Designing a nanobody against a Trm112 family protein

The target is a Trm112 family protein from Rhodanobacteraceae: MDQRLLSLLRCPASQAPLRPLRRDELDALNRTIAAGTATLADGQPWRTPLQAALITEDRARVYRIEDGIPVMLADQAIPTIGLDGPGDA

The starting nanobody, numbered sequentially along its chain: QVQLQESGGGLVQAGGSLRLSCAASGTIDTKDVGGWYRQAPGKQREWVAGIAPGGAALYADFVKGRFTISRDNAKNTVFLQMNSLKPEDTAVYYCNRRDPFKPPSSWPWGKGTQVTVSS

Backbone model:
């Protein structure tokens, strides 16, 4: 990740600073995606595993990186409240 | 280790309102996700609502428009305002506070609070 580009990015919903998702966090997110419980902020399900992502410093929202380009749209975020959602403990 | 205590349940007539609270004690990361779940007799536990650290909320379809989740980080408390209650809302309501990137087996749960809605 280009550090200069990362330092300029802000969450479009909250203006929070962003950092790369760590490997353990990415693995957990991909388990949630595989379980079918990941949802974009616009309400649409997200079912495709990610190779990289950004997260707000307050850990509220995850933004996908597609072909090296962050998807910086508030309604396309993955809110963390959708991770490991209802039912299956 | 965190401990969670739900409160605010009770008996209410259909159309009424209740406000549930989930107070946390012990060490808790204010960047956690709060959640409310419910379990009616003979049914599996189901998710009701969740709230992100920054305050963004998401609701199950069956309660959207009637319930509001909120959090007060200074009091380490998550709330569920329930309006326009229906008999179908009768259940034990559970809260949790979780790191969304840790396994569900590690999540702390409260003991639950009973909500009974009479027709």
């Amino acid at each position: 990740m280009d550090q200069r580009l990362l330092s300029l990015l802000r969450c479009p919903a909250s203006q929070a600073p962003l950092r790369p998702l760590r490997r353990d966090e990415l693995d957990a997110l991909n388990r949630t995606i595989a379980a079918g419980t990941a949802t974009l902020a616009d309400g649409q399900p997200w079912r495709t595993p990610l190779q990289a992502a950004l997260i707000t410093e307050d850990r509220a929202r995850v933004y996908r990186i597609e072909d090296g380009i962050p998807v910086m749209l508030a309604d396309q975020a993955i809110p963390t409240i959708g991770l490991d959602g209802p039912g299956d403990a | 280790q965190v401990q969670l205590q739900e409160s605010g349940g009770g008996l209410v007539q259909a159309g009424g309102s209740l406000r549930l609270s989930c107070a946390a004690s012990g060490t808790i990361d204010t960047k956690d996700v709060g959640g409310w779940y419910r379990q009616a007799p003979g049914k599996q536990r189901e998710w009701v609502a969740g709230i992100a650290p920054g305050g963004a909320a998401l609701y199950a379809d069956f309660v959207k428009g009637r319930f509001t989740i909120s959090r007060d980080n200074a009091k380490n408390t998550v709330f569920l305002q329930m309006n326009s209650l229906k008999p179908e809302d009768t259940a034990v309501y559970y809260c949790n506070r979780r790191d969304p990137f840790k396994p569900p087996s590690s999540w702390p749960w409260g003991k639950g609070t009973q909500v009974t809605v009479s027709s």

Every structure and binding outcome here comes from prediction rather than measurement.

Q: R98 and P100 lie in the binder's CDR3 loop and have no dependable contacts, since the starting design cannot be placed confidently on the target. Should we expect R98L/P100L to boost binding?

A: No, expect a decline. The two leucines add hydrophobic surface, but the placement stays uncertain and neither can be singled out. The starting design remains the current lead.

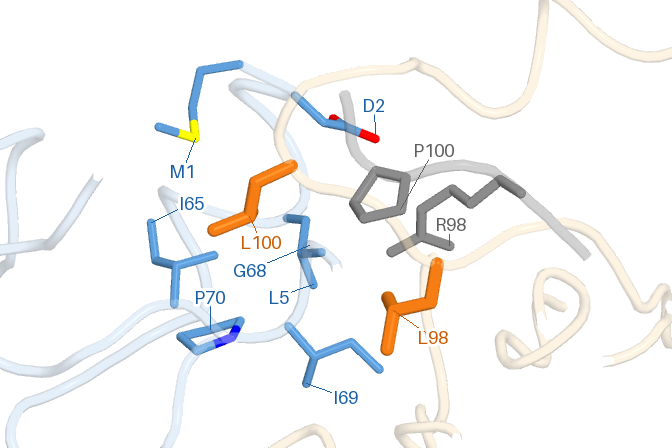
R98L/P100L near target L5, I65, I69 and P70, with the old binder laid onto the new pose, old side chains gray, new ones orange and target residues blue. Each close-up shows one of several predicted models, with close polar atoms joined by dashes; the text follows the consensus of the predictions, so the two can differ.

Q: The binder's A52, in CDR2, also has no known partner. Would the A52M candidate outcompete the current lead for the target?

A: No, the prediction is that it would lose. The longer, flexible methionine brings no reliable binding mode, so there are no contacts to explain the decline.

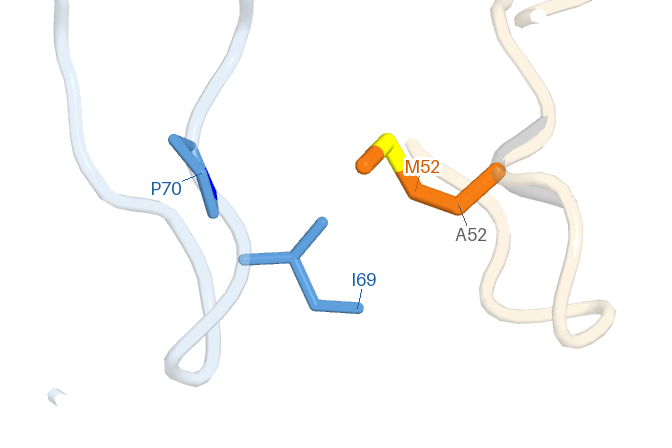
A52M near target I69 and P70, with the old binder overlaid.

Q: A56 and L58 are further CDR2 residues without established contacts. Does A56V/L58F make this binder stickier?

A: No, it is predicted to be less sticky. Both side chains grow while staying hydrophobic, yet the complex remains unresolved, and the pair is set aside.

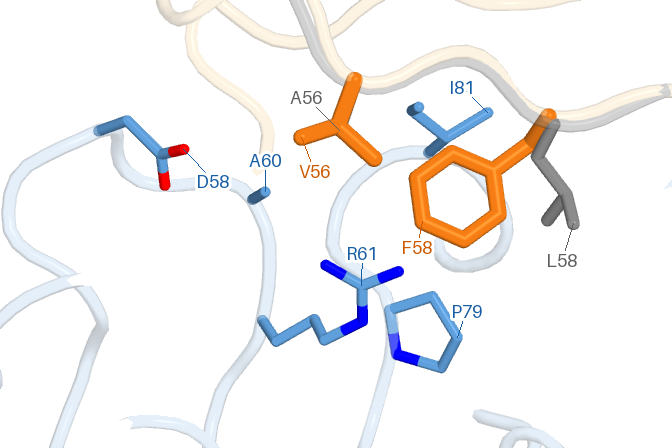
A56V/L58F near target R61, P79 and I81, with the old binder overlaid.

Q: Neither the binder's G50 in CDR2 nor its F101 in CDR3 can yet be tied to the target. Does G50L/F101R weaken or strengthen the association?

A: It weakens it in the model. One substitution adds bulk and the other trades an aromatic ring for a positive charge; with no trustworthy pose, their effects cannot be separated.

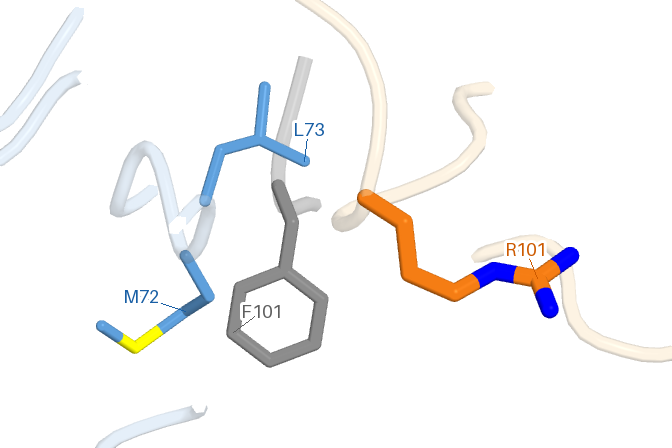
F101R near target M72 and L73, with the old binder overlaid.

Q: The binder's G50 has no side chain and no identified partner. Should we expect G50T to boost binding?

A: No, a decline is expected, and the docking is still uncertain. Both candidates that replace this glycine fall behind, which may mean there is little room here.

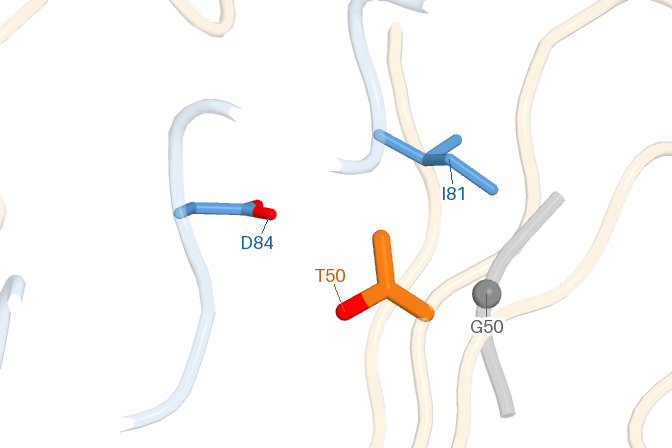
G50T near target I81 and D84.

Q: A57 is another small CDR2 residue with no assigned contact. Would the A57Y candidate outcompete the current lead?

A: No, plausibly it would lose. Tyrosine can both pack and hydrogen-bond, but no dependable pose shows it doing either here.

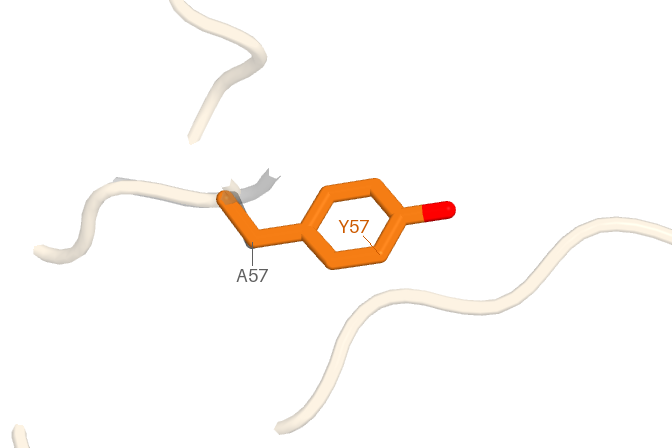
A57Y with the old binder overlaid and no target residue close enough to draw.

Q: The binder's T30 in CDR1 and P100 in CDR3 have no settled partners. Does T30S/P100I make it stickier?

A: No, it is computed to be less sticky. The pair removes a methyl group and a backbone-restraining proline ring, but the uncertain placement leaves the cause open.

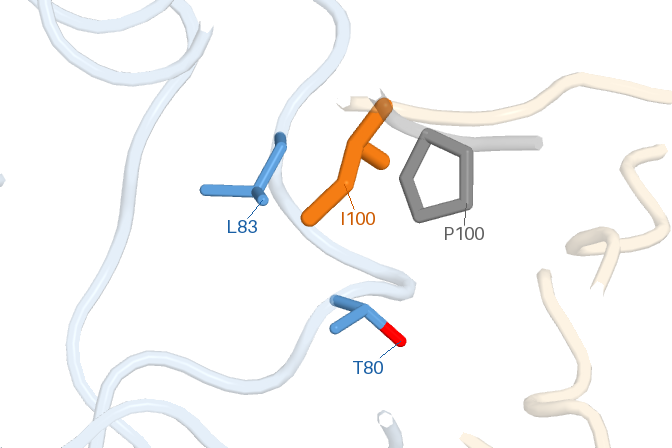
P100I near target T80 and L83.

Q: The binder's L58 offers a branched hydrophobic side chain, so far without a defined contact. Does L58M weaken or strengthen the association?

A: It does neither, with predicted binding about the same. M58 does rest against I81 in a target loop, suggesting a spot that accepts nonpolar side chains. That brings no clear advantage, so the starting design stays in front.

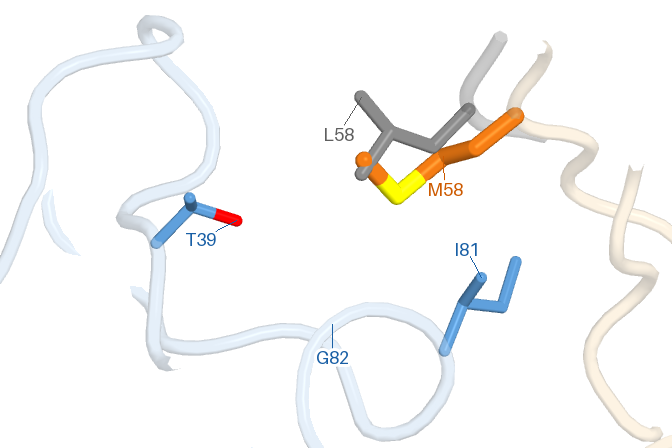
L58M near target T39, I81 and G82.

Q: The binder's R98 is long, positively charged and not yet paired with anything. Should we expect R98N to boost binding?

A: No, expect a decline. The short, neutral asparagine leaves the pose in doubt, so no contact accounts for the loss.

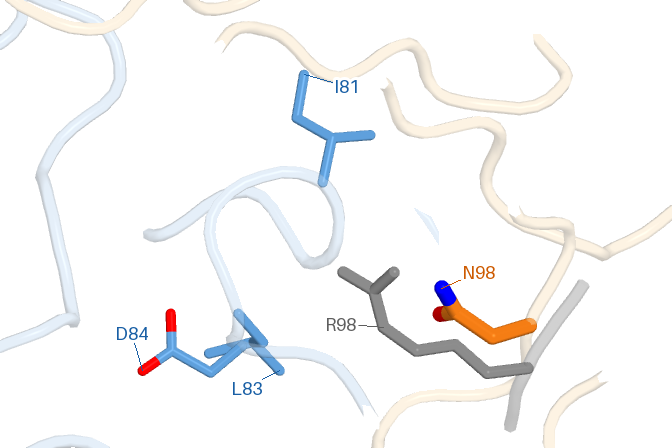
R98N near target I81, L83 and D84.

Q: I51 in CDR2 and F101 in CDR3 are hydrophobic residues with no confirmed role. Would the I51L/F101N candidate outcompete the current lead?

A: No, it is predicted to lose. Giving up a ring for a small polar group may cost packing, but I51 changes too, and the model cannot place this candidate reliably.

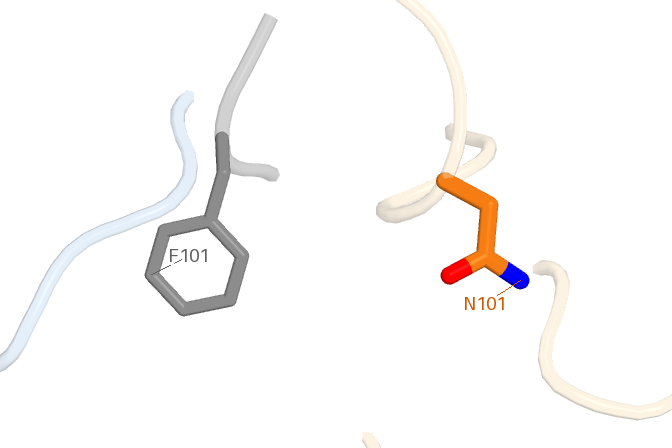
F101N with the old binder overlaid and no target residue within drawing distance.

Q: D99 puts a negative charge in CDR3, with no partner identified. Does D99W make this binder stickier?

A: No, less sticky by prediction. A large aromatic side chain in place of the acid yields no convincing complex, and the starting design is still the current lead.

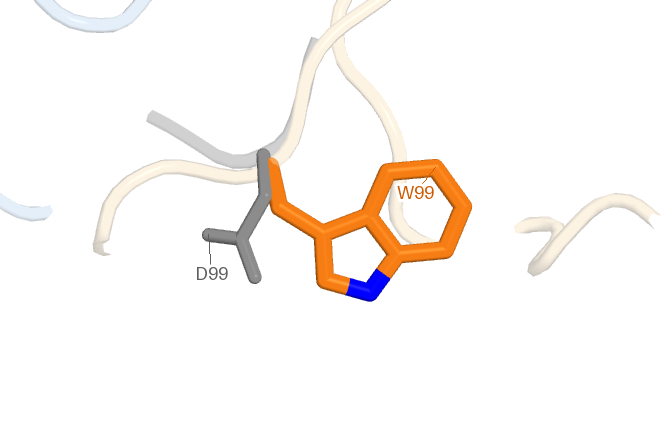
D99W with the old binder overlaid and no target residue near enough to show.

Q: The binder's A56 offers only a methyl group and has no established contact. Does A56Y weaken or strengthen the association?

A: It strengthens the predicted association, and the binder now has a defined pose. Y56 lies against the target's R61, on a strand, and its loop residues P79 and I81. A broad ring suits both nonpolar side chains and the long stem of an arginine, and it probably reaches surface that alanine cannot. The smaller valine, tried alongside L58F, did not settle the pose. The A56Y candidate becomes the current lead.

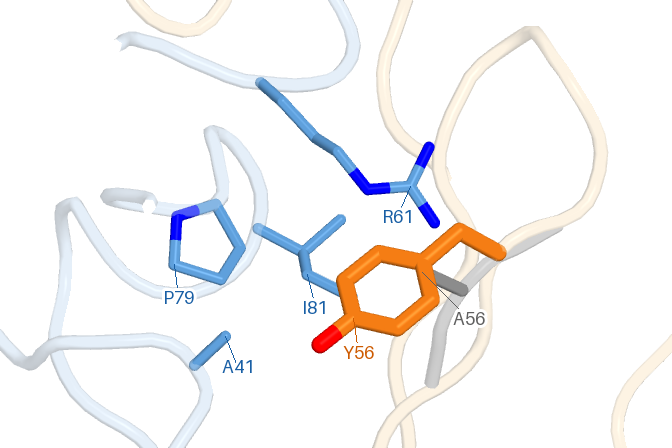
A56Y near target R61, P79 and I81.

Q: In the current lead, the binder's F101 nestles among the target's L21, I55, T80 and L83 and its helix residues E25 and A28. Should we expect F101W to boost binding?

A: No, expect a steep decline. The well-defined pose disappears. Phenylalanine seems to fit this largely nonpolar pocket closely, and tryptophan's double ring may be too big for it. The earlier candidates carrying arginine or asparagine here also lost, although each had a second substitution. F101 stays.

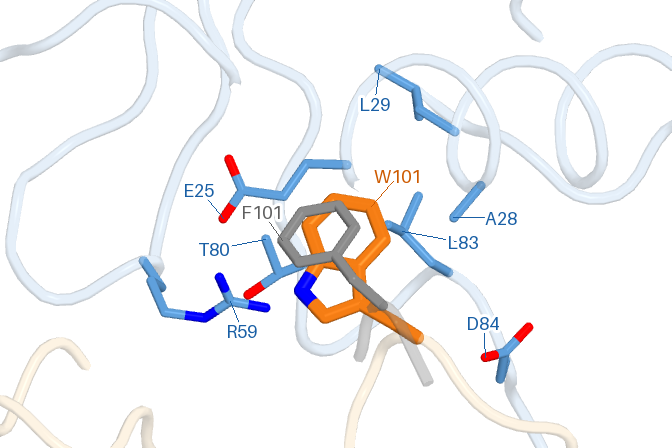
F101W near target E25, A28, T80 and L83.

Q: The binder's I51 only grazes the target's I81. Would the I51L candidate outcompete the current lead?

A: No, it is predicted to lose by a wide margin, and its placement becomes uncertain. So faint a contact does not explain this. Isoleucine's branching close to the backbone may support the shape of CDR2, which carries Y56. I51 is kept.

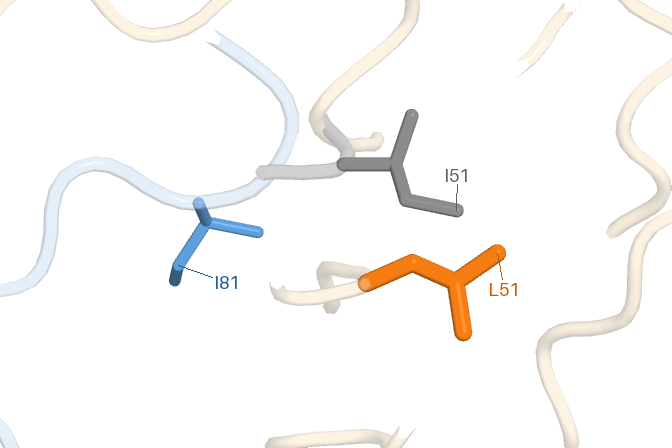
I51L near target I81.

Q: The binder's R98 now presses against the target's D84 and forms a salt bridge with it. Does R98Q make this binder stickier?

A: Yes, much stickier in the prediction. The salt bridge is gone and Q98 merely brushes the target's G82, but the interface shifts around it. The binder's W47 settles on target G82 and its P53 on target D58. Binder D32 replaces D29 in a salt bridge with target R59, while binder F101 leaves target T80.

Arginine's bulk may have kept the binder from seating well against this loop. Removing the charge is not a sufficient explanation, since R98N and R98L/P100L both lost, though they lacked Y56. Glutamine may offer the right combination of length and polarity. A56Y/R98Q becomes the current lead.

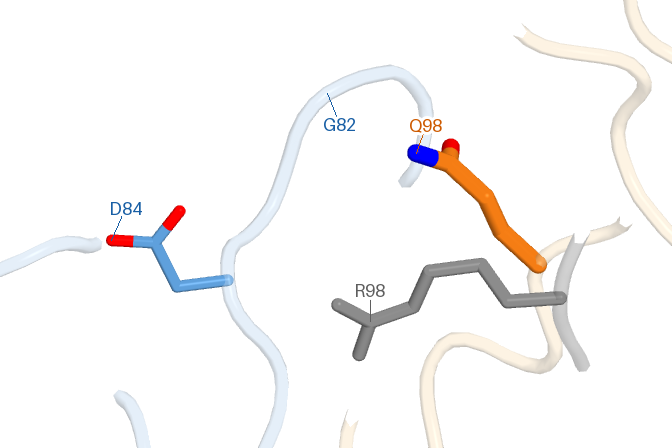
R98Q near target G82 and D84.

Q: The binder's V33 in CDR1 rests on target I81, and its P53 in CDR2 on target D58. Does V33I/P53D weaken or strengthen the association?

A: It strengthens it in the model. I33 keeps the contact with target I81, while D53 hardly reaches target D58. In the binder's framework, Y37 gains a hydrogen bond to target D84 and W47 now meets target I81. Binder Q98 hydrogen-bonds to the backbone of target G82. In exchange, binder K31 and D32 lose their bonds to target R59, and binder A52 leaves target A60.

The grip appears to move toward the target's I81 to D84 stretch. The larger isoleucine could fill space there, and the aspartate could be repelled by target D58, but neither substitution is tested alone. Both join the current lead.

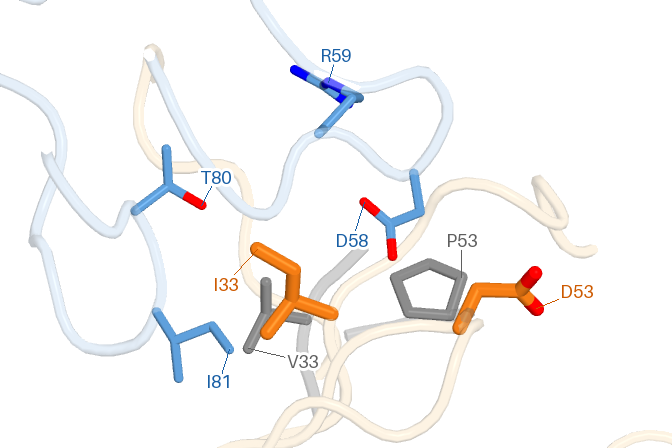
V33I/P53D near target D58, R59, T80 and I81.

Q: The binder's P100 sits against the target's T80. Should we expect P100I to boost binding?

A: No, expect a decline. I100 still touches target T80, and binder D29 and D32 gain salt bridges to target R59, while binder K31 bonds to the backbone of target E57. However, binder W47 and Q98 lose their hold on target G82, and the backbone hydrogen bond between binder K102 and target G85 goes. Proline probably holds CDR3 in a shape that matches this loop, consistent with the earlier losses of candidates that replaced it. P100 stays.

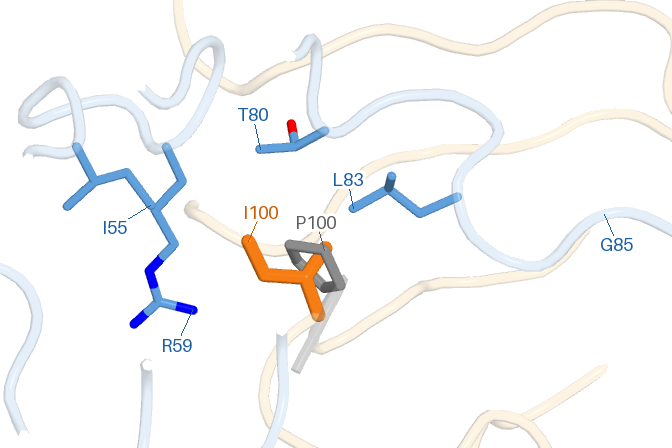
P100I near target R59, T80, L83 and G85.

The best design overall is V33I/P53D/A56Y/R98Q, with a confidently modelled interface and far better predicted binding than the start: QVQLQESGGGLVQAGGSLRLSCAASGTIDTKDIGGWYRQAPGKQREWVAGIADGGYALYADFVKGRFTISRDNAKNTVFLQMNSLKPEDTAVYYCNRQDPFKPPSSWPWGKGTQVTVSS

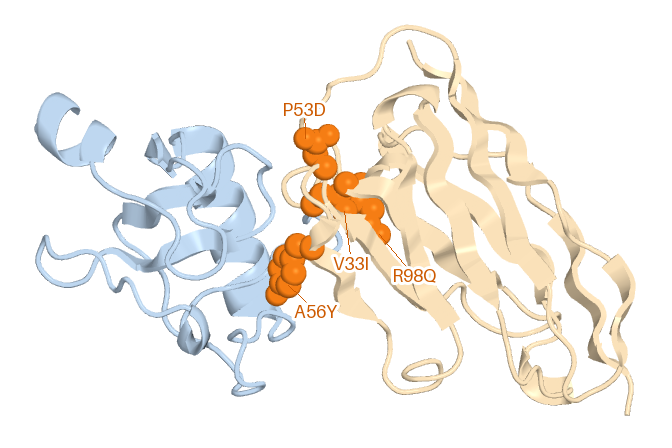
The final complex, with the target pale blue, the binder pale orange and the side chains that differ from the start as orange spheres.

The predictions favor a binder that wraps the target's loop from P79 to D88. Target I81 takes hydrophobic and aromatic side chains, here the binder's I33, W47, Y56 and L58, with Y56 also covering target R61. The pocket formed by target L21, E25, A28 and I55 suits phenylalanine at binder position 101, preceded by a proline against target T80.

Around this core, the models favor hydrogen bonds from binder Q98 to the target's G82 backbone, Y37 to D84, the K102 backbone to G85, and S105 to D88. Binder D99 pairs with target R59, binder P104 and W107 cover target D84, and binder P103 lies on target G87 and D88.

The predictions argue against enlarging the binder's F101 to tryptophan, replacing its P100, or swapping its I51 for leucine. They also caution against chasing salt bridges: glutamine at binder position 98 outperforms an arginine paired with target D84, and extra charge pairs with target R59 do not appear to make up for a looser fit around target G82 and G85.